Changing a minibinder against shikimate kinase

Target, shikimate kinase: MQSPDGLPKNIVLIGLMGCGKTTIGRKLQGMLGYPMVDTDQLIEEKAGMTIPEIFARRGEQSFRELESAVLNELSAPNAPRRIIATGGGIIGRKHNRRLLSSLGYVVWLQAPVDVILQRTARNRDRPLLQTDNPREKIEKLLIERSPLYHQIADLELETAGLETEEIACGILESARYHFAAKP

Starting minibinder: MSELVRDALEEIRRLAEAGDIAGLERMVDILRERIKTSDDPREKAQFIGAKGAAEENIREIERRRAQ

This is the structural model for those sequences.
Amino acid sequence: MQSPDGLPKNIVLIGLMGCGKTTIGRKLQGMLGYPMVDTDQLIEEKAGMTIPEIFARRGEQSFRELESAVLNELSAPNAPRRIIATGGGIIGRKHNRRLLSSLGYVVWLQAPVDVILQRTARNRDRPLLQTDNPREKIEKLLIERSPLYHQIADLELETAGLETEEIACGILESARYHFAAKP
Amino acid sequence: MSELVRDALEEIRRLAEAGDIAGLERMVDILRERIKTSDDPREKAQFIGAKGAAEENIREIERRRAQ
Repeated sequence: MQSPDGLPKNIVLIGLMGCGKTTIGRKLQGMLGYPMVDTDQLIEEKAGMTIPEIFARRGEQSFRELESAVLNELSAPNAPRRIIATGGGIIGRKHNRRLLSSLGYVVWLQAPVDVILQRTARNRDRPLLQTDNPREKIEKLLIERSPLYHQIADLELETAGLETEEIACGILESARYHFAAKP
Repeated sequence: MSELVRDALEEIRRLAEAGDIAGLERMVDILRERIKTSDDPREKAQFIGAKGAAEENIREIERRRAQ
């Protein structure tokens, strides 16, 4: 999936909640002029309710079906270029992993567990973190999901100690080498 | 482009032409450390780019060997 300017059609940000996908996505949007979308926001718009309400009224399986539906829509022919920030669990289904890989350049953003915990501590919109021990839950999610993120990532990036601009510029440098190195 | 970045990219190209996955993995480790220690934001971004290039070459070599 290559554009005429040697940049990807889409840049897709994956990783656990609190790893910086929205912040980095906004920076990339400012640098590239690509509109930014968030798959969790698209799911809420499609369902007409919040993610906690979807879980409570329709269950987790329904939420995962909505994730797939949103990805199918983003994959439509003639879709415009996007910065796509994704929900942390969107990589669970094999079908979703195939769609994510075909959408564009996939970046796995990684942050330390303490940083994720701090960033998510006051957010009630994350049903999977509504537990007595959110650190343990984050660690468990990381163990379960890291192999899946690794499977589809074009770039894996530890963000600790890096500024937002450094991360965004680095993503673009890596994408440029990725597309320039194609025989 | 700093000399360190240029040297890394040349070494990555050499290792990739040789099919040397272990060498490329060592370059990834070196670049991960240089990203953390660089004082120059532009150089950091360039090291990130070089690390991505090394990782892509590893995946490409693995794909060819699996065929």

The site on the target combines a short strand (L155, E156, L157), nearby loop residues such as D154 and L162, and a helix carrying E166, C169, G170, E173, Y177 and H178. The 67-residue binder meets it mainly through its third helix, where changes lie unless noted otherwise. Below, every residue numbered 150 or higher is the target's, and the rest are the binder's. All structures and effects on binding are computed, and none has been tested experimentally. Each candidate is compared with the current lead, initially the starting design.

Q: P41 rests against the target's E166. Is the predicted effect of P41N on affinity positive, negative, or null?

A: Negative. N41 still touches E166 but forms no hydrogen bond with it, so proline's rigidity may be lost for nothing in return.

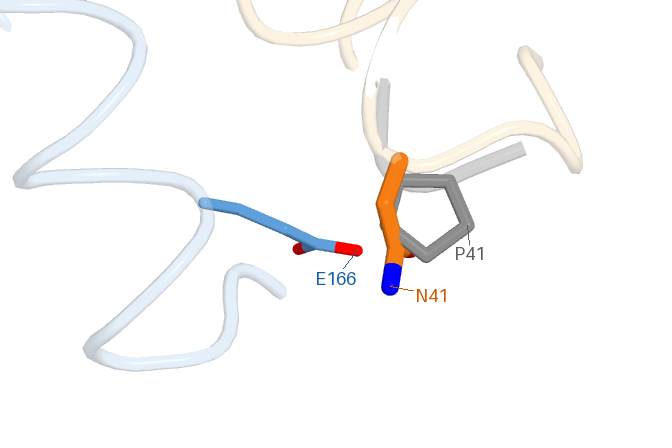
P41N beside E166, with the old side chain gray, the new one orange and the target blue. Each close-up shows one of several predicted models, with close polar atoms joined by dashes; a bond that most other predictions lack is treated as absent in the text.

Q: I48 nestles against L155, L157 and G170, while A50 grazes Y177. Does I48F+A50G hurt predicted binding?

A: Yes, badly, and the binder can no longer be placed reliably. Phenylalanine may be too bulky between the target's strand and helix, and glycine may loosen the binder's helix.

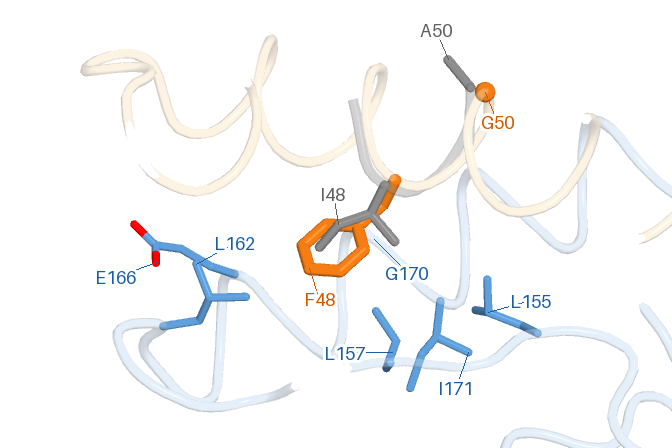
I48F+A50G, with target residues including L155, L157 and G170.

Q: K44 lies against L162 and forms a salt bridge with E166, a helical turn from I48 and its contacts with L155, L157 and G170. Is K44M+I48M expected to bind worse than the current lead?

A: Yes, far worse, with no dependable binding position. Methionine cannot keep the salt bridge at 44 and may fit less snugly than branched isoleucine at 48. Either could be responsible.

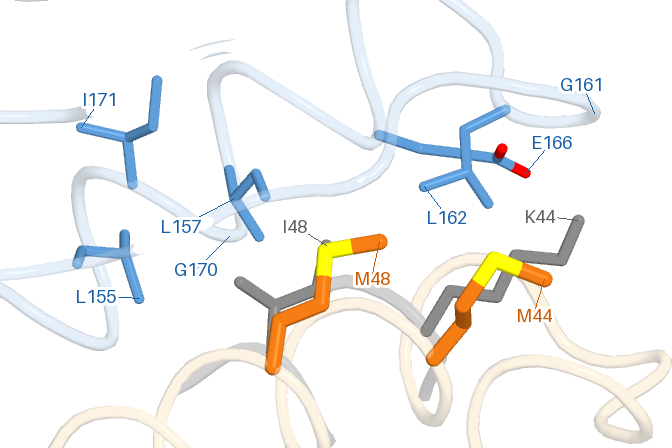
K44M+I48M, with target residues including L157, L162, E166 and G170.

Q: K51 hydrogen-bonds to the backbone of E156. Estimate whether K51R improves, impairs, or maintains binding.

A: It is predicted to impair binding. R51 keeps that bond and adds a salt bridge to E158, but I48 loses touch with L155. The larger charged group may disturb the neighboring nonpolar packing.

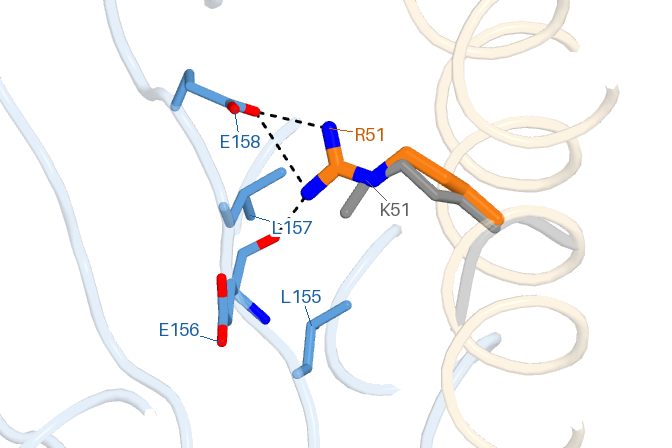
K51R beside target residues L155 through E158.

Q: L9, on the first helix, touches Y177, and R42 has no lasting target contact. Is L9I+R42H harmful or helpful to the modeled complex?

A: Neither, and the starting design remains the lead. I9 still meets Y177 and H42 stays unengaged, which probably explains the similar result.

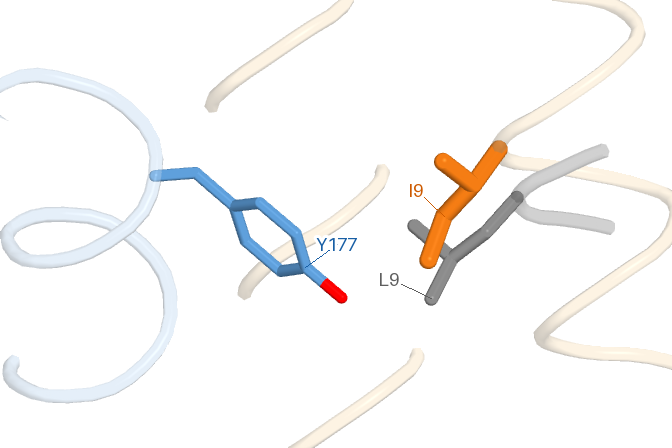
L9I beside the target's Y177.

Q: P41 touches E166. E56 lies against H178 and hydrogen-bonds to it, but also sits near the negatively charged D154. Is the predicted effect of P41S+E56L on affinity positive, negative, or null?

A: Positive, and this becomes the current lead. S41 adds a hydrogen bond to E166, while L56 stays against H178 without placing an acid near D154. The new bond, the relief of repulsion, or both may account for the gain.

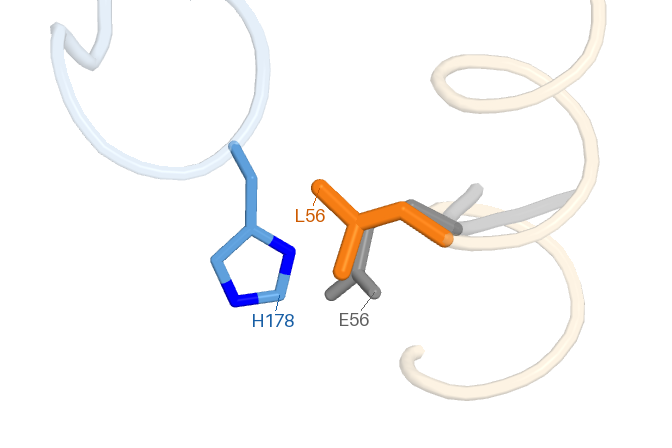
E56L beside the target's H178.

Q: K44 touches L162 and pairs with E166, and K51 bonds to the E156 backbone. Does K44R+K51R hurt computed binding?

A: Yes, severely. R44 keeps the salt bridge but loses its packing on L162 and E166, while R51 again reaches E158. The binder's R59 trades its links to the H150 backbone and E156 for contact with D154. K51R was already unfavorable alone, and lost packing at 44 plausibly adds to the cost.

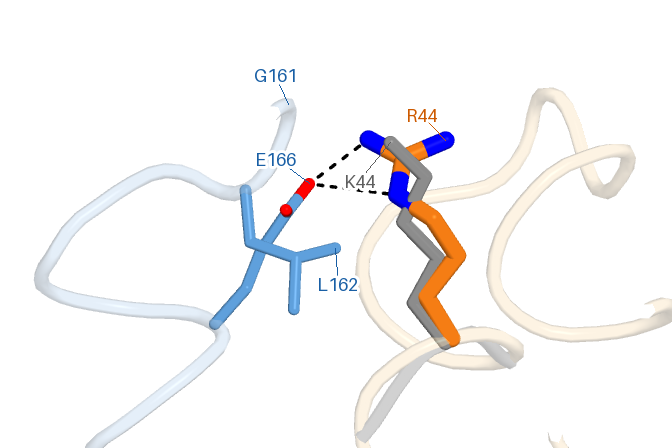
K44R with the target's G161, L162 and E166.

Q: L9 meets Y177, and I35, on the second helix, meets L162. Is L9F+I35F predicted to bind worse than the current lead?

A: Yes, much worse. F9 retains Y177 and F35 touches L157 as well as L162, while R59 loses its salt bridge to E156. The contacts hardly explain so large a drop, though the rings may crowd the binder's helices.

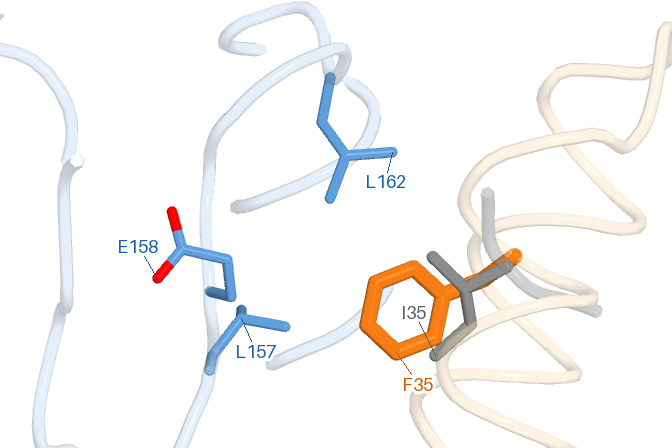
I35F with the target's L157, E158 and L162.

Q: L9 touches Y177, and S41 hydrogen-bonds to E166. Estimate whether L9M+S41N improves, impairs, or maintains binding.

A: It is expected to impair binding greatly. M9 and N41 touch the same partners, but the hydrogen bond is gone. Asparagine again seems poorly suited to 41, although methionine may share the blame.

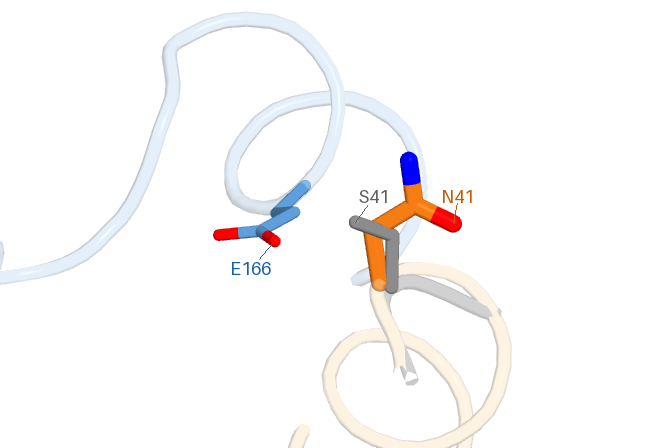
S41N beside the target's E166.

Q: R32, on the second helix, forms a salt bridge with E158. Is R32L harmful or helpful to the modeled complex?

A: Roughly neutral, so it is not kept. L32 has no lasting target contact, and K44 packs less closely on E166. The salt bridge at 32 apparently contributes little, as is common for charge pairs exposed to water.

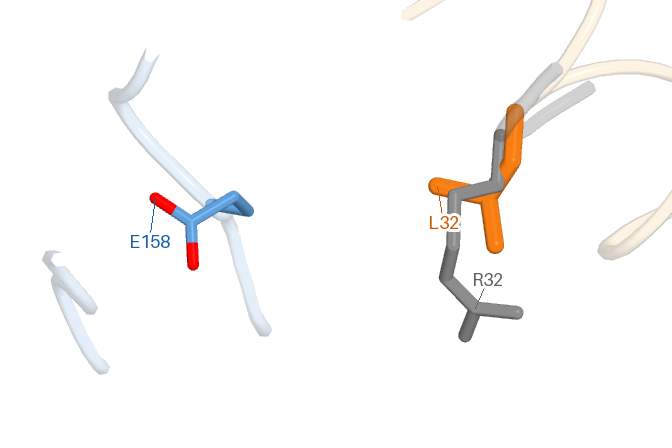
R32L with the target's E158.

Q: I35 and K44 both touch L162, and K44 also pairs with E166. Is the computed effect of I35Y+K44H on affinity positive, negative, or null?

A: Strongly negative. Y35 adds contact with L157 and a hydrogen bond to the E158 backbone. H44 keeps its packing but offers E166 a hydrogen bond in place of a salt bridge. The R32–E158 bridge and S41–E166 hydrogen bond also disappear. Lost charge at 44, a ring at 35, or both may outweigh the additions.

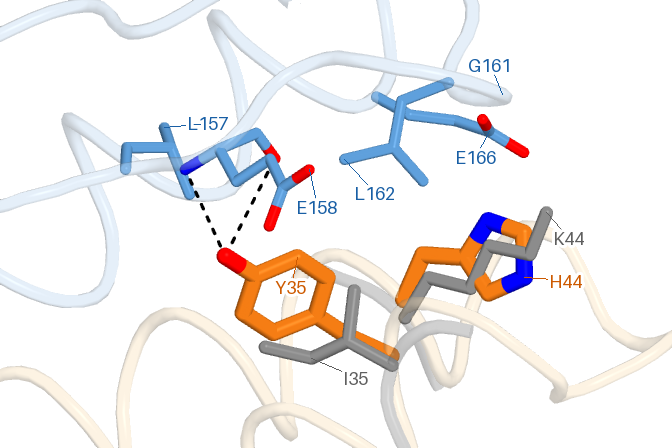
I35Y+K44H with the target's L157, E158, G161, L162 and E166.

Q: K51 hydrogen-bonds to the target strand's backbone at E156. Does K51L hurt predicted binding?

A: No, it helps, and this becomes the current lead. L51 settles against L155. R59 gains contact with D154 but lets go of H150 and E156, and R32 loses E158. Leucine against leucine seems to be worth more here than the polar links given up.

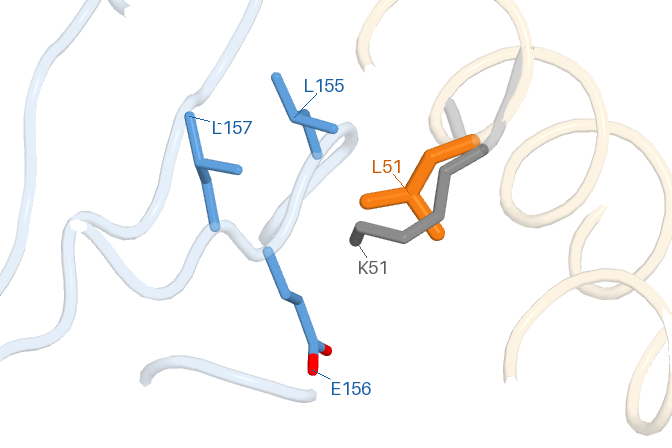
K51L with the target's L155, E156 and L157.

Q: A50 only brushes Y177, while L56 rests on H178. Is A50V+L56A expected to bind worse than the current lead?

A: Yes, worse. V50 still scarcely reaches Y177, and A56 only skims D154 and H178. The binder's A53 loses Y177, though R59 regains E156. Alanine is probably too short to cover H178, but valine's part cannot be separated out.

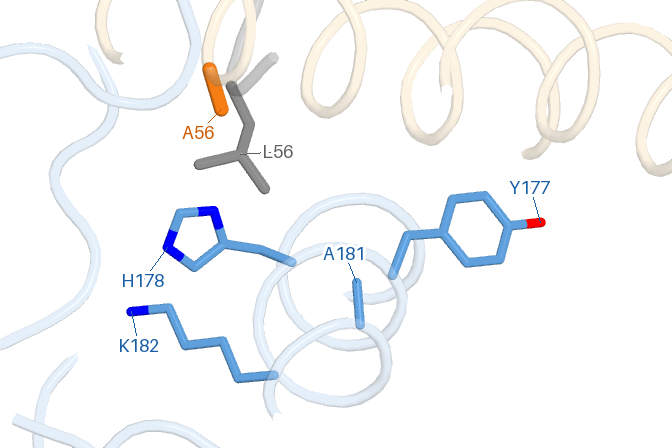
L56A with the target's Y177, H178, A181 and K182.

Q: R59 lies against D154, forms a salt bridge with it, and bonds to the backbones of A153 and D154. Estimate whether R59K improves, impairs, or maintains binding.

A: It is predicted to maintain binding, and the lead keeps arginine. K59 merely grazes Q151, I152 and A153, suggesting that the polar contacts at this edge add little net strength.

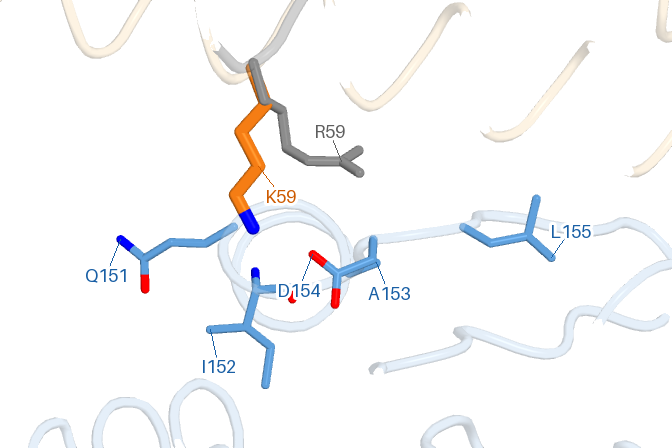
R59K beside target residues Q151 through L155.

Q: L51 sits against L155, and E60 has no lasting target contact. Is L51Y+E60Q harmful or helpful to the modeled complex?

A: Harmful. Y51 keeps L155 and bonds to the E156 backbone, Q60 stays unengaged, and R59 swaps packing on D154 for a salt bridge to E156. These contacts offer no clear reason for the decline.

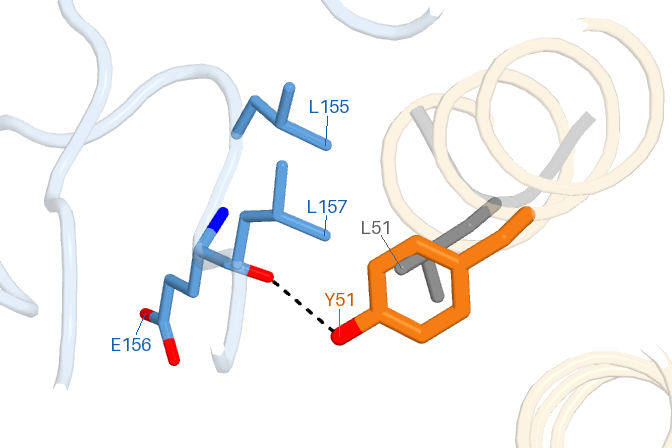
L51Y with the target's L155, E156 and L157.

Q: S41 bonds to E166, and I48 sits against L157 and G170. Is the predicted effect of S41Y+I48Q on affinity positive, negative, or null?

A: Sharply negative, with no trustworthy placement of the binder. Glutamine would bring a polar amide into a nonpolar spot, and tyrosine may be too long to reproduce serine's bond.

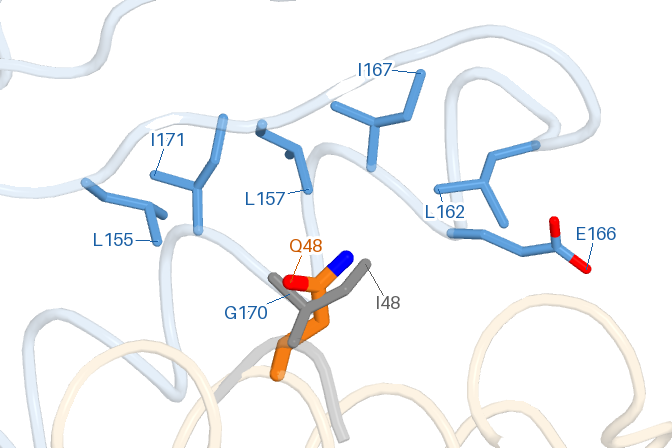
I48Q, with target residues including L155, L157, I167 and G170.

Q: A45 touches C169. E55 bonds to the backbone of E156 but lies near that residue's negative charge. Does A45V+E55Q hurt predicted binding?

A: No, it helps, and this becomes the current lead. V45 spreads across E166, C169 and E173, while neutral Q55 keeps the backbone bond and rests against E156. Fuller packing and reduced repulsion are both plausible causes.

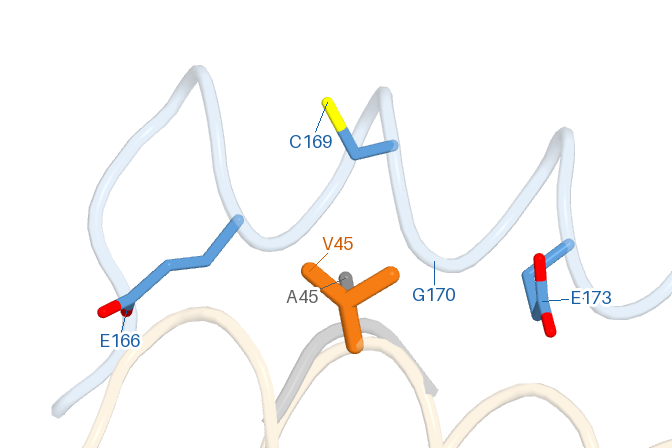
A45V with the target's E166, C169, G170 and E173.

The best design overall carries P41S+A45V+K51L+E55Q+E56L. It is predicted to bind far better than the start, and its interface is modeled with confidence.

Final sequence: MSELVRDALEEIRRLAEAGDIAGLERMVDILRERIKTSDDSREKVQFIGALGAAQLNIREIERRRAQ

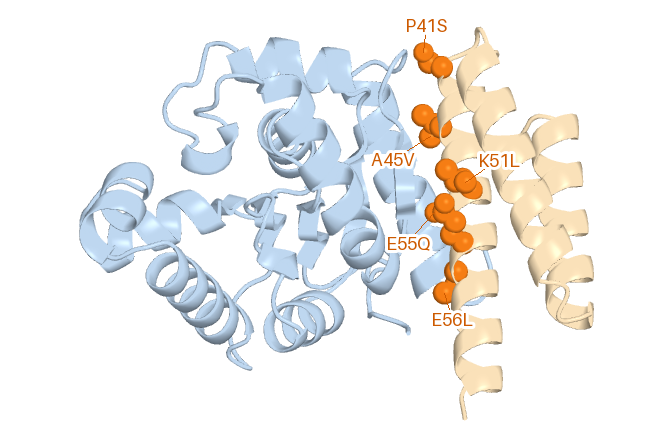
The final complex, with the target pale blue, the binder pale orange and the side chains that differ from the start as orange spheres.

For this target, the predictions favor a binder with an aliphatic center: I48 against L157 and G170, L51 against L155, I35 against L162, and V45 against C169. Leucine at 51 has the clearest support, because it helps on its own. Farther along the target helix, L9 and A53 meet Y177, with isoleucine tolerated at 9, and L56 covers H178.

Around that center, the predictions favor a small hydrogen-bonding serine at 41 and a lysine at 44 that both pairs with E166 and lies on L162. Uncharged residues appear preferable to glutamates at 55 and 56, near the acidic E156 and D154, although those changes come only in pairs with others. The salt bridges from 32 and 59 seem individually dispensable.

The predictions argue against asparagine at 41 and arginine at 51. On the less certain evidence of paired changes, they also argue against replacing I48 or K44, shrinking L56, or putting aromatic rings at 35 or 51, even where a ring adds contacts.